Student: The target is the chemotaxis protein CheW: MSQDARSTPTAARGDNPVLQFVGFRLGDEDYAIAITKIQEIILMKPITRLPQAPDYIEGLINLRGAVIPVVSLRKRFGLPARELDDETRTIVVNVHEKTVGCVVDAVTQVMRINRDQIQPSPLGSAAGSCRYVSGLAQLDERLLIMLDVEKLFQFDELAAATAS

The starting design is a 68-residue minibinder: SRRRRLRRQKRQIERIFRENLEDFGIEVVEMEGYLMDEDDDWSFWEVRMTDANGKEDTYYKVFNDKDQ

Predicted starting complex, target first:
């Protein structure tokens, strides 16, 4: 990375790139997804179950005429079940021209994180259940688990779940 | 213009979330969208709501550049 002490201010918004994330909670841990992948965050909508879908696919919702799959991130991550409450949200994300809803325990905040604050995952390649962790960031007293939604929603699995 | 686009986006998010909440049977007394951040390609909005019982809640919307 080239650092010029006299860099020009023109169009220099990303000299030390700041990345924006939306934080959310699953269990006792905080996670984050890049804001550019998020379409909206909504209350839980009624879900139509799919009888042959993987357990972590809760079913389908109707979002303003579009039918999209909804995934439980608790089930996707193998976390204990939890009853939904008034903090429960669906984060609607766009991944490779697909729209997917992600059920989370709560949305916490929007964060701006310098690339320098993001450390590589310490788990390495052998931890298959953590392949979708793109990094870790320390914010005050909290450790954020940064998710790569494109790896989290592999197209082969989504295509099989949404195929007729 | 930027000013007209942002006003259109504000009206749209307030409509979208009011309709969603009313579908859940929530009577919305106050709702306001606030631009939180933007770039050339997107805008990020926070929507604050107060219901008839005085309960407050917050929702979010991202507009991508293609929304004009």

Where do they meet?

Tutor: The binder's third strand pairs with a CheW strand, through backbone hydrogen bonds from Tyr60 and Val62 to CheW's Ile41 and Gln39. Its second strand covers CheW's Val22, Ile35 and Val110, while its helix lies along CheW's Ile42 to Lys45. All structures and binding changes here are computed predictions, with nothing measured at the bench.

Student: What happens with Phe44 to Leu, in the binder's second strand?

Tutor: Phe44 rests on CheW's Val22, Ile35 and Val110. The design ranks worse than the start and cannot be placed reliably on the target. Leucine is hydrophobic too, but may cover this patch less well than a broad ring.

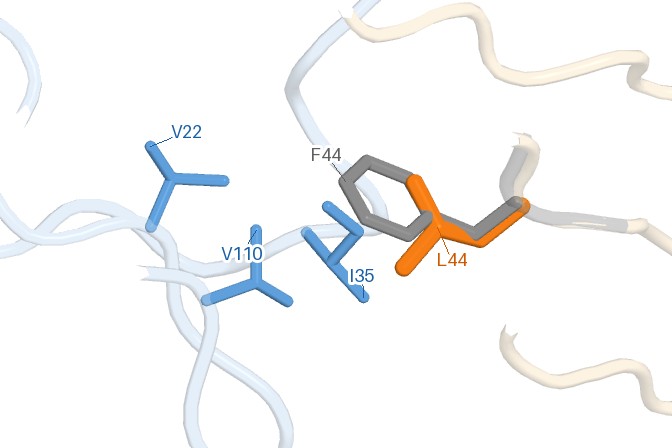
Binder Phe44 to Leu beside CheW's Val22, Ile35 and Val110, with the old side chain gray, the new orange and target residues blue. Only one of the repeated predictions is pictured each time, with dashes for its possible hydrogen bonds; the discussion ignores those that don't recur across predictions.

Student: And Phe44 to Met, with Asp39 to Met and Asp57 to Leu?

Tutor: Phe44 covers that patch, loop residue Asp39 has no lasting partner, and third-strand Asp57 forms a salt bridge with CheW's Arg89. This is a predicted loss, with the binder's placement uncertain. Losing either the ring or the bridge could be responsible.

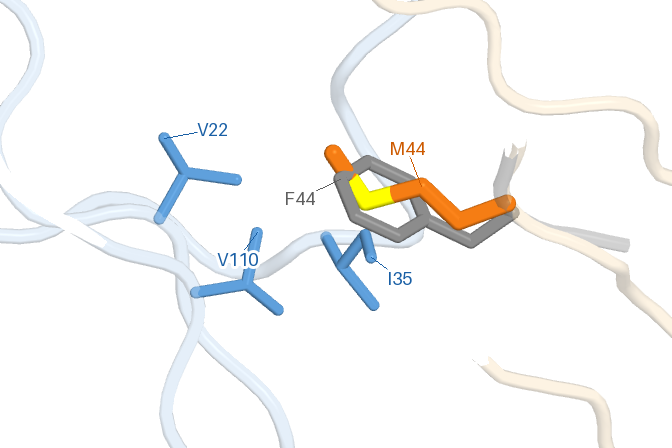
Binder Phe44 to Met beside CheW's Val22, Ile35 and Val110.

Student: What about Ile26 to Arg?

Tutor: Ile26, in a binder loop, only grazes CheW's Leu43. The design ranks better and becomes the current lead. Arginine grazes Leu43 too, so its own contacts explain little. The effect may be indirect: binder Phe17 now meets Leu43, while binder Tyr59 leaves it to pack against and hydrogen-bond with CheW's Glu40.

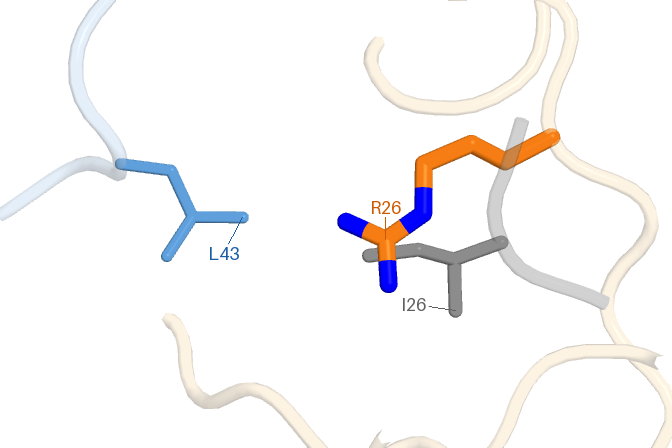
Binder Ile26 to Arg near CheW's Leu43.

Student: Keeping Arg26, what does Phe24 to Leu do?

Tutor: This helix residue lies against CheW's Lys45 and Pro46. The design is predicted to bind far more weakly, and no dependable arrangement emerges. The helix may need the larger ring to settle on this loop.

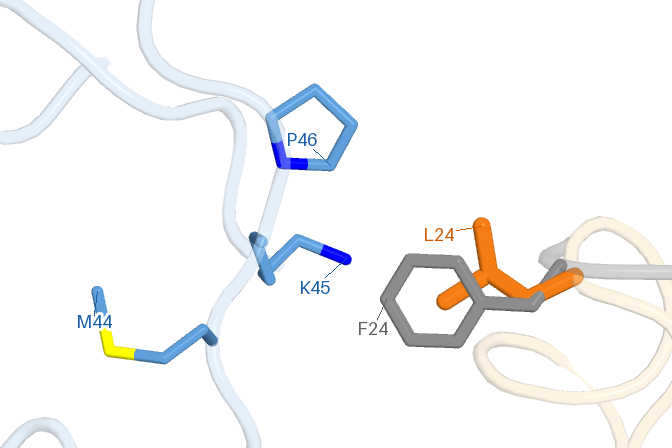
Binder Phe24 to Leu, overlaid on the earlier pose, with CheW's Met44, Lys45 and Pro46.

Student: How about Asp37 to Ser, Glu38 to Asp and Tyr59 to Arg?

Tutor: In the binder's first strand, Asp37 pairs with CheW's Arg112, which Glu38 just brushes. Third-strand Tyr59 spans CheW's Glu40, Ile41 and Ile42. The predicted loss is large, leaving no trustworthy pose. Removing the tyrosine is a plausible cause, though this design cannot separate the substitutions.

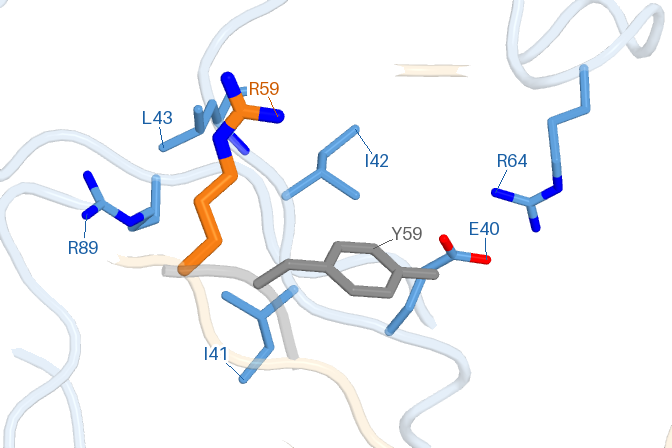
Binder Tyr59 to Arg, overlaid on the earlier pose, with CheW's Glu40 to Leu43, Arg64 and Arg89.

Student: And Tyr59 to Asn alone?

Tutor: That replaces the same ring and its hydrogen bond to CheW's Glu40. It ranks far worse, again without a clear placement. Asparagine can form hydrogen bonds, but probably lacks the reach and packing surface tyrosine supplies.

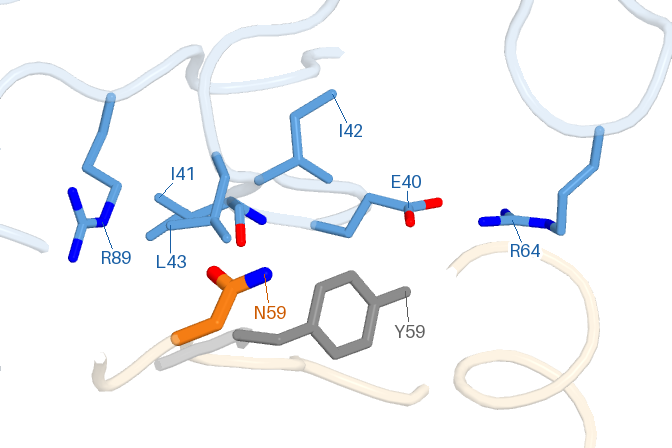
Binder Tyr59 to Asn, overlaid on the earlier pose, with CheW's Glu40 to Leu43, Arg64 and Arg89.

Student: What of Asp39 to Asn, Phe44 to Tyr and Val62 to Ala?

Tutor: Asp39 has no regular partner, Phe44 covers the hydrophobic patch, and Val62 touches CheW's Ile38 while pairing with its Gln39. Predicted binding is far weaker, and the binder's position is uncertain. A hydroxyl on a greasy surface and a gap left by alanine might both contribute.

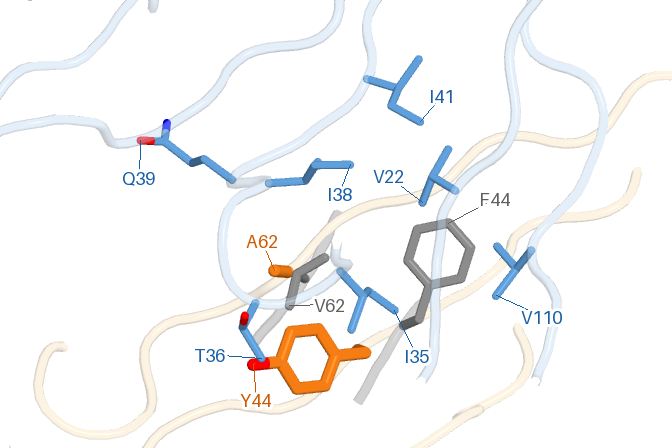
Binder Phe44 to Tyr and Val62 to Ala, with CheW residues including Val22, Ile35, Ile38 and Val110.

Student: What does Tyr60 to Phe do?

Tutor: Tyr60 meets CheW's Ile41 through both packing and a backbone hydrogen bond. The design ranks worse. Phenylalanine preserves those interactions, so the contacts don't explain the hydroxyl's apparent value.

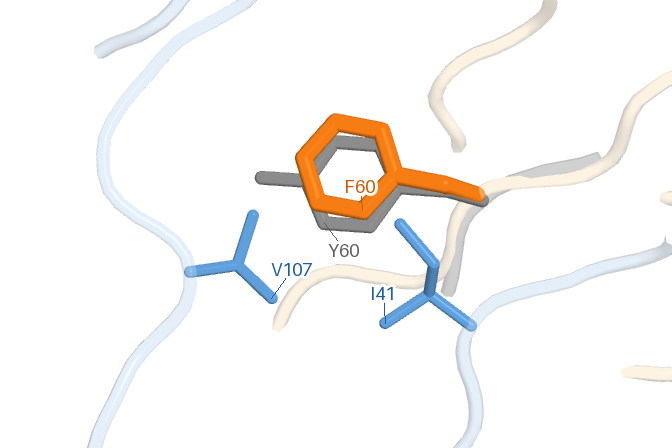
Binder Tyr60 to Phe beside CheW's Ile41 and Val107.

Student: And Asp39 to Glu, Lys55 to Asn and Lys61 to Arg?

Tutor: Asp39 is still unengaged. On the third strand, Lys55 forms a salt bridge with CheW's Asp86, and Lys61 leans on CheW's Glu40. The result is a predicted loss. Glu39 skims CheW's Arg13, Asn55 loses the bridge, and Arg61 pairs with Glu40 but approaches CheW's positive Arg64. The lost bridge and that repulsion may outweigh the new pairing.

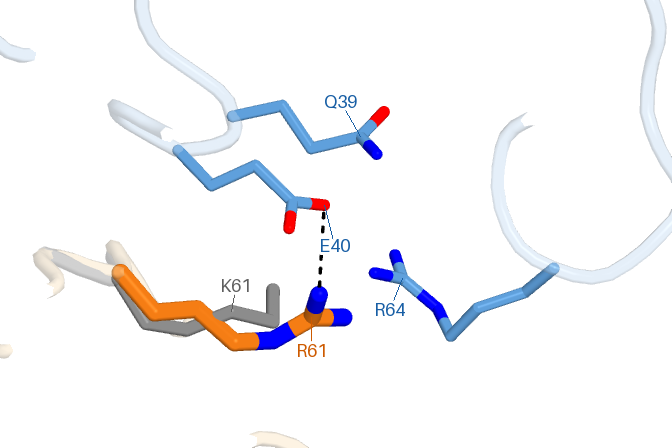
Binder Lys61 to Arg with CheW's Gln39, Glu40 and Arg64.

Student: What about Ile16 to Asp, Asp37 to Ser and Trp42 to Tyr?

Tutor: Helix residue Ile16 touches CheW's Arg64, Asp37 pairs with its Arg112, and second-strand Trp42 covers its Gln20 and Ile35. This design is predicted to bind more tightly and becomes the current lead. Asp16 only brushes Arg64, Tyr42 rests on CheW's Ile35 and Thr36, and binder Ser37 and Asp39 hydrogen-bond to Gln20. Polar partners may suit that glutamine, but no substitution earns individual credit.

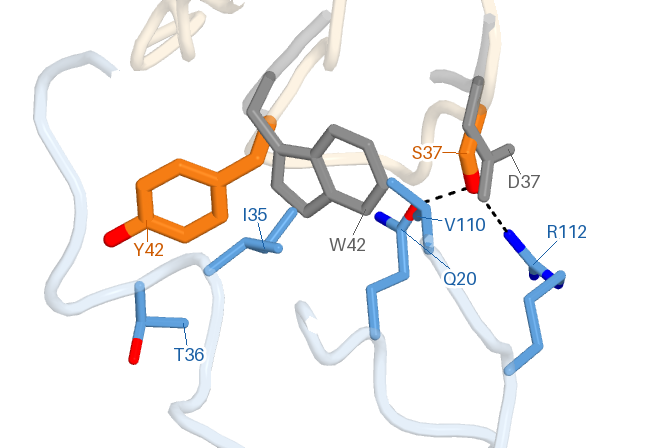
Binder Trp42 to Tyr and Asp37 to Ser with CheW's Gln20, Ile35, Thr36, Val110 and Arg112.

Student: From there, what about Asn20 to Glu, Thr58 to Tyr and Tyr60 to Phe?

Tutor: Helix residue Asn20 grazes CheW's Lys45, third-strand Thr58 grazes its Leu43 and Arg89, and Tyr60 holds its Ile41. The design ranks far worse. Yet Glu20 hydrogen-bonds to Leu43's backbone, Tyr58 keeps the light contacts, and Phe60 adds CheW's Val107. The contacts leave this unexplained, although Phe60 also ranks worse alone.

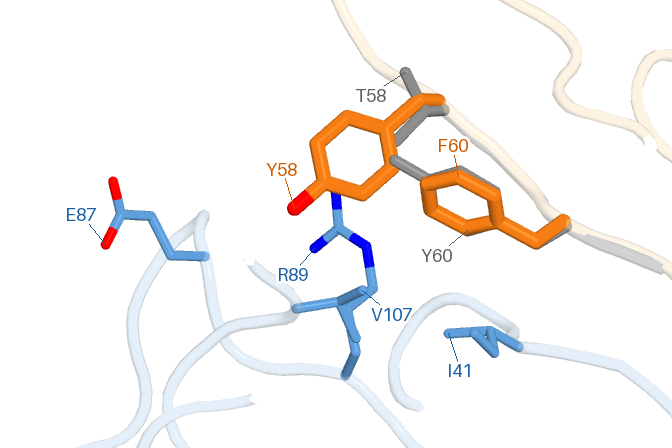
Binder Tyr60 to Phe and Thr58 to Tyr with CheW's Ile41, Glu87, Arg89 and Val107.

Student: How does Phe24 to Leu fare in this lead?

Tutor: The ring still lies on CheW's Lys45 and Pro46, and replacing it gives a predicted loss. Leucine settles on CheW's Leu43 instead, while binder Phe17 loses its contact there. That again suggests the smaller side chain fits this loop less well.

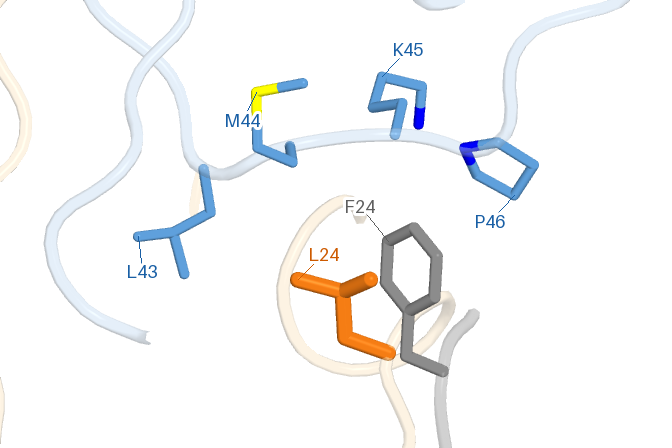
Binder Phe24 to Leu with CheW's Leu43, Met44, Lys45 and Pro46.

Student: And Ile13 to Ala?

Tutor: Ile13, in the binder's helix, makes no consistent contact with CheW. The design ranks far better and is now the current lead. Alanine makes none either, but binder Asn20 gains packing on CheW's Ile42, while binder Lys61 stops packing on CheW's Glu40. Perhaps less bulk lets the helix sit differently, though the contacts hardly explain so large a change.

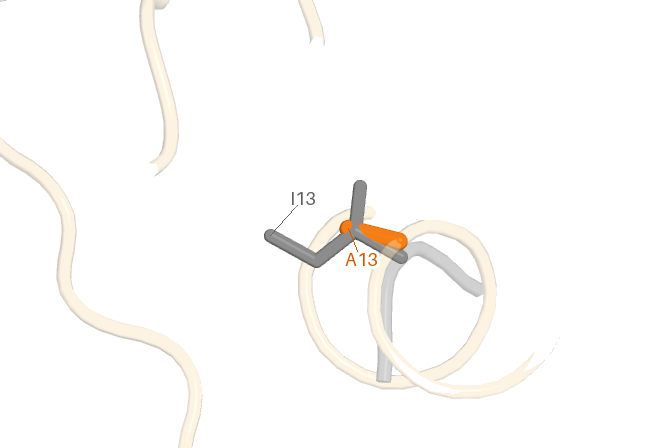
Binder Ile13 to Ala, with no CheW residue close enough to draw.

Student: With Ala13 kept, what about Glu38 to Arg, Phe44 to Arg and Tyr60 to Phe?

Tutor: Glu38 skims CheW's Gln20 and Arg112, Phe44 sits on its Val22 and Val110, and Tyr60 pairs with its Ile41. The design is predicted to bind far more weakly. Arg38 finds no lasting partner, Arg44 leaves both valines for CheW's Ile35, and Phe60 spreads onto CheW's Ile35, Ile38 and Val110. A charge on the hydrophobic patch is probably costly, though the other substitutions may share the blame.

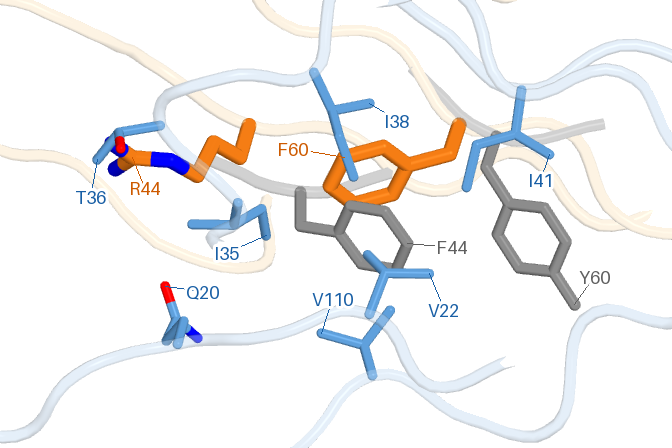
Binder Tyr60 to Phe and Phe44 to Arg, with CheW residues including Val22, Ile35, Ile38, Ile41 and Val110.

Student: What happens with Asn20 to Leu?

Tutor: Asn20 touches CheW's Ile42 and hydrogen-bonds to the backbone of its Leu43. The ranking is about unchanged, so the current lead stays. Leucine lies against CheW's Ile42 and Lys45, and that packing may offset the lost hydrogen bond.

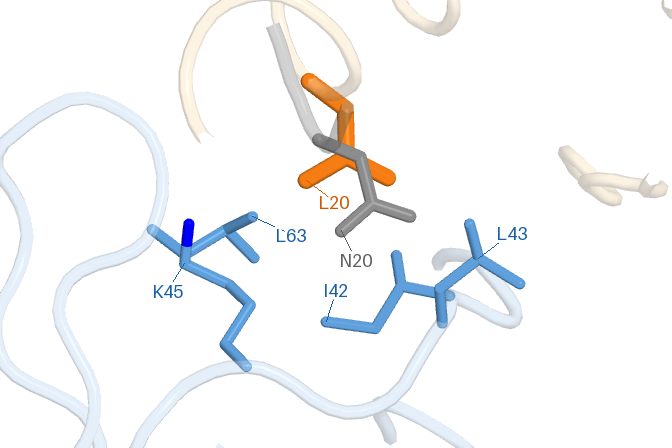
Binder Asn20 to Leu with CheW's Ile42, Leu43, Lys45 and Leu63.

Student: And Asp16 to Gln, Ser37 to Met and Glu38 to Asp?

Tutor: In the current lead, Asp16 forms a salt bridge with CheW's Arg64 but also sits near its negative Glu40. Ser37 hydrogen-bonds to CheW's Gln20, and Glu38 lightly touches that residue and Arg112. The design ranks about level, and the substitutions are not kept. Gln16 rests on Arg64 with neither the bridge nor the repulsion, Met37 covers CheW's Gln20, Ile35 and Arg112, and Asp38 has no regular partner. These trades may roughly cancel.

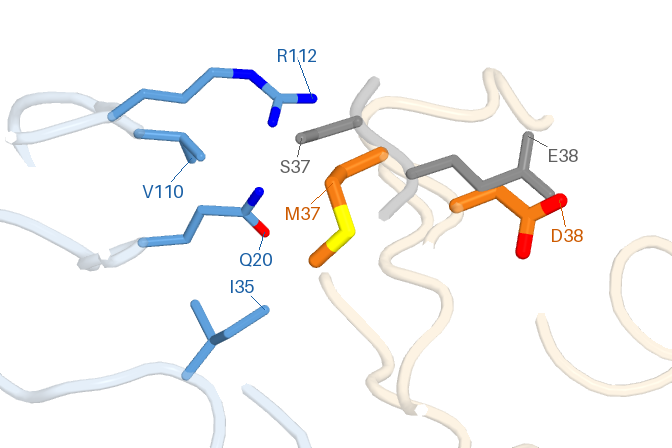
Binder Ser37 to Met and Glu38 to Asp with CheW's Gln20, Ile35, Val110 and Arg112.

Student: How about Phe17 to Val, Phe24 to Arg and Thr58 to Ser?

Tutor: Both helix rings now press on CheW's Leu43, while Thr58 just reaches it and CheW's Arg89. This is a large predicted loss. Val17 and Ser58 make no consistent contact, and Arg24 only brushes CheW's Leu43 and Met44. Stripping the hydrophobic cover from Leu43 is the likely reason, though no single substitution is isolated.

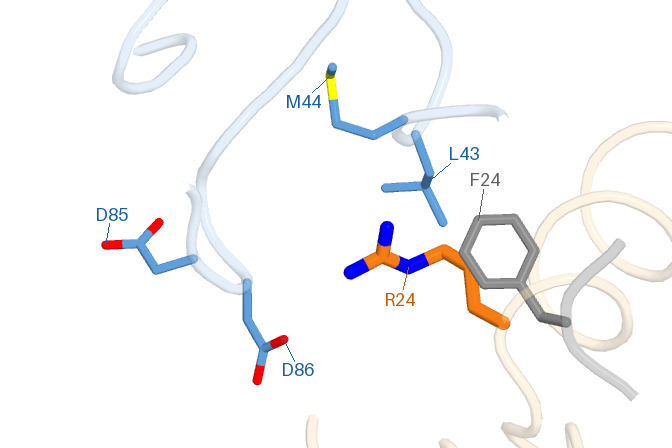
Binder Phe24 to Arg with CheW's Leu43, Met44, Asp85 and Asp86.

Student: What of Asp23 to Leu, Lys55 to His and Lys61 to Glu?

Tutor: Helix residue Asp23 forms a salt bridge with CheW's Lys45 and leans on its Pro46. Lys55 and Lys61 bridge to CheW's Asp86 and Glu40, respectively. The design ranks far worse. Leu23 merely packs against Lys45, His55 has no lasting partner, and Glu61 puts a negative charge beside Glu40. The lost bridges and the added repulsion probably act together.

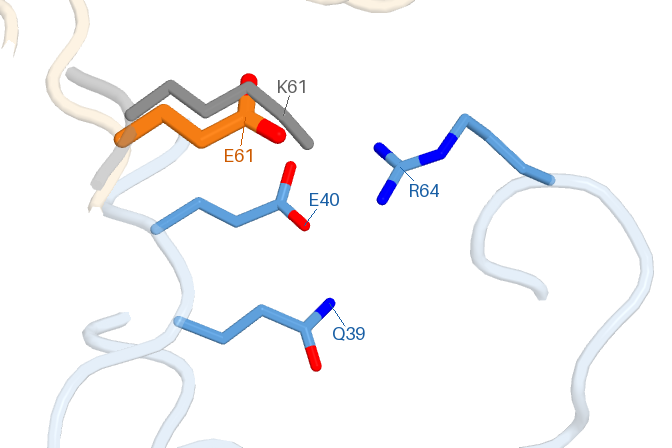
Binder Lys61 to Glu with CheW's Gln39, Glu40 and Arg64.

Student: Which design ranks best overall?

Tutor: The one carrying Ile13 to Ala, Ile16 to Asp, Ile26 to Arg, Asp37 to Ser and Trp42 to Tyr. It ranks far better than the start, and its interface is predicted with confidence. Its sequence is: SRRRRLRRQKRQAERDFRENLEDFGREVVEMEGYLMSEDDDYSFWEVRMTDANGKEDTYYKVFNDKDQ

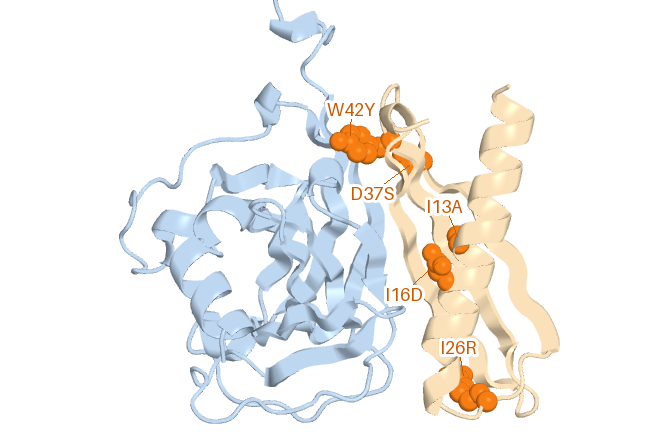
The whole final complex, with CheW pale blue, the binder pale orange and the side chains that differ from the start as orange spheres.

Student: So what does CheW want from a binder?

Tutor: The predictions favor a binder strand paired with CheW's Gln39 and Ile41, carrying tyrosines at 59 and 60. Valine at 62 adds packing, though it is never changed alone. They also favor phenylalanine at binder position 44, over CheW's Val22 and Val110, and at 24, which joins Phe17 on CheW's Leu43. Even leucine ranks worse at 24 and 44.

Around that core, the favored designs match charges: binder Asp23, Lys55, Asp57 and Lys61 face CheW's Lys45, Asp86, Arg89 and Glu40, although the evidence comes from combined substitutions. Alanine at binder position 13 and arginine at 26 each bring a predicted gain with little or no direct contact. Asp16, Ser37 and Tyr42 are favored as a group, while positions 16, 20, 37 and 38 appear to allow some variety.

The predictions argue against shrinking the rings at 24, 44 and 59 or replacing them with charged side chains, removing Tyr60's hydroxyl, and breaking or reversing those matched charges.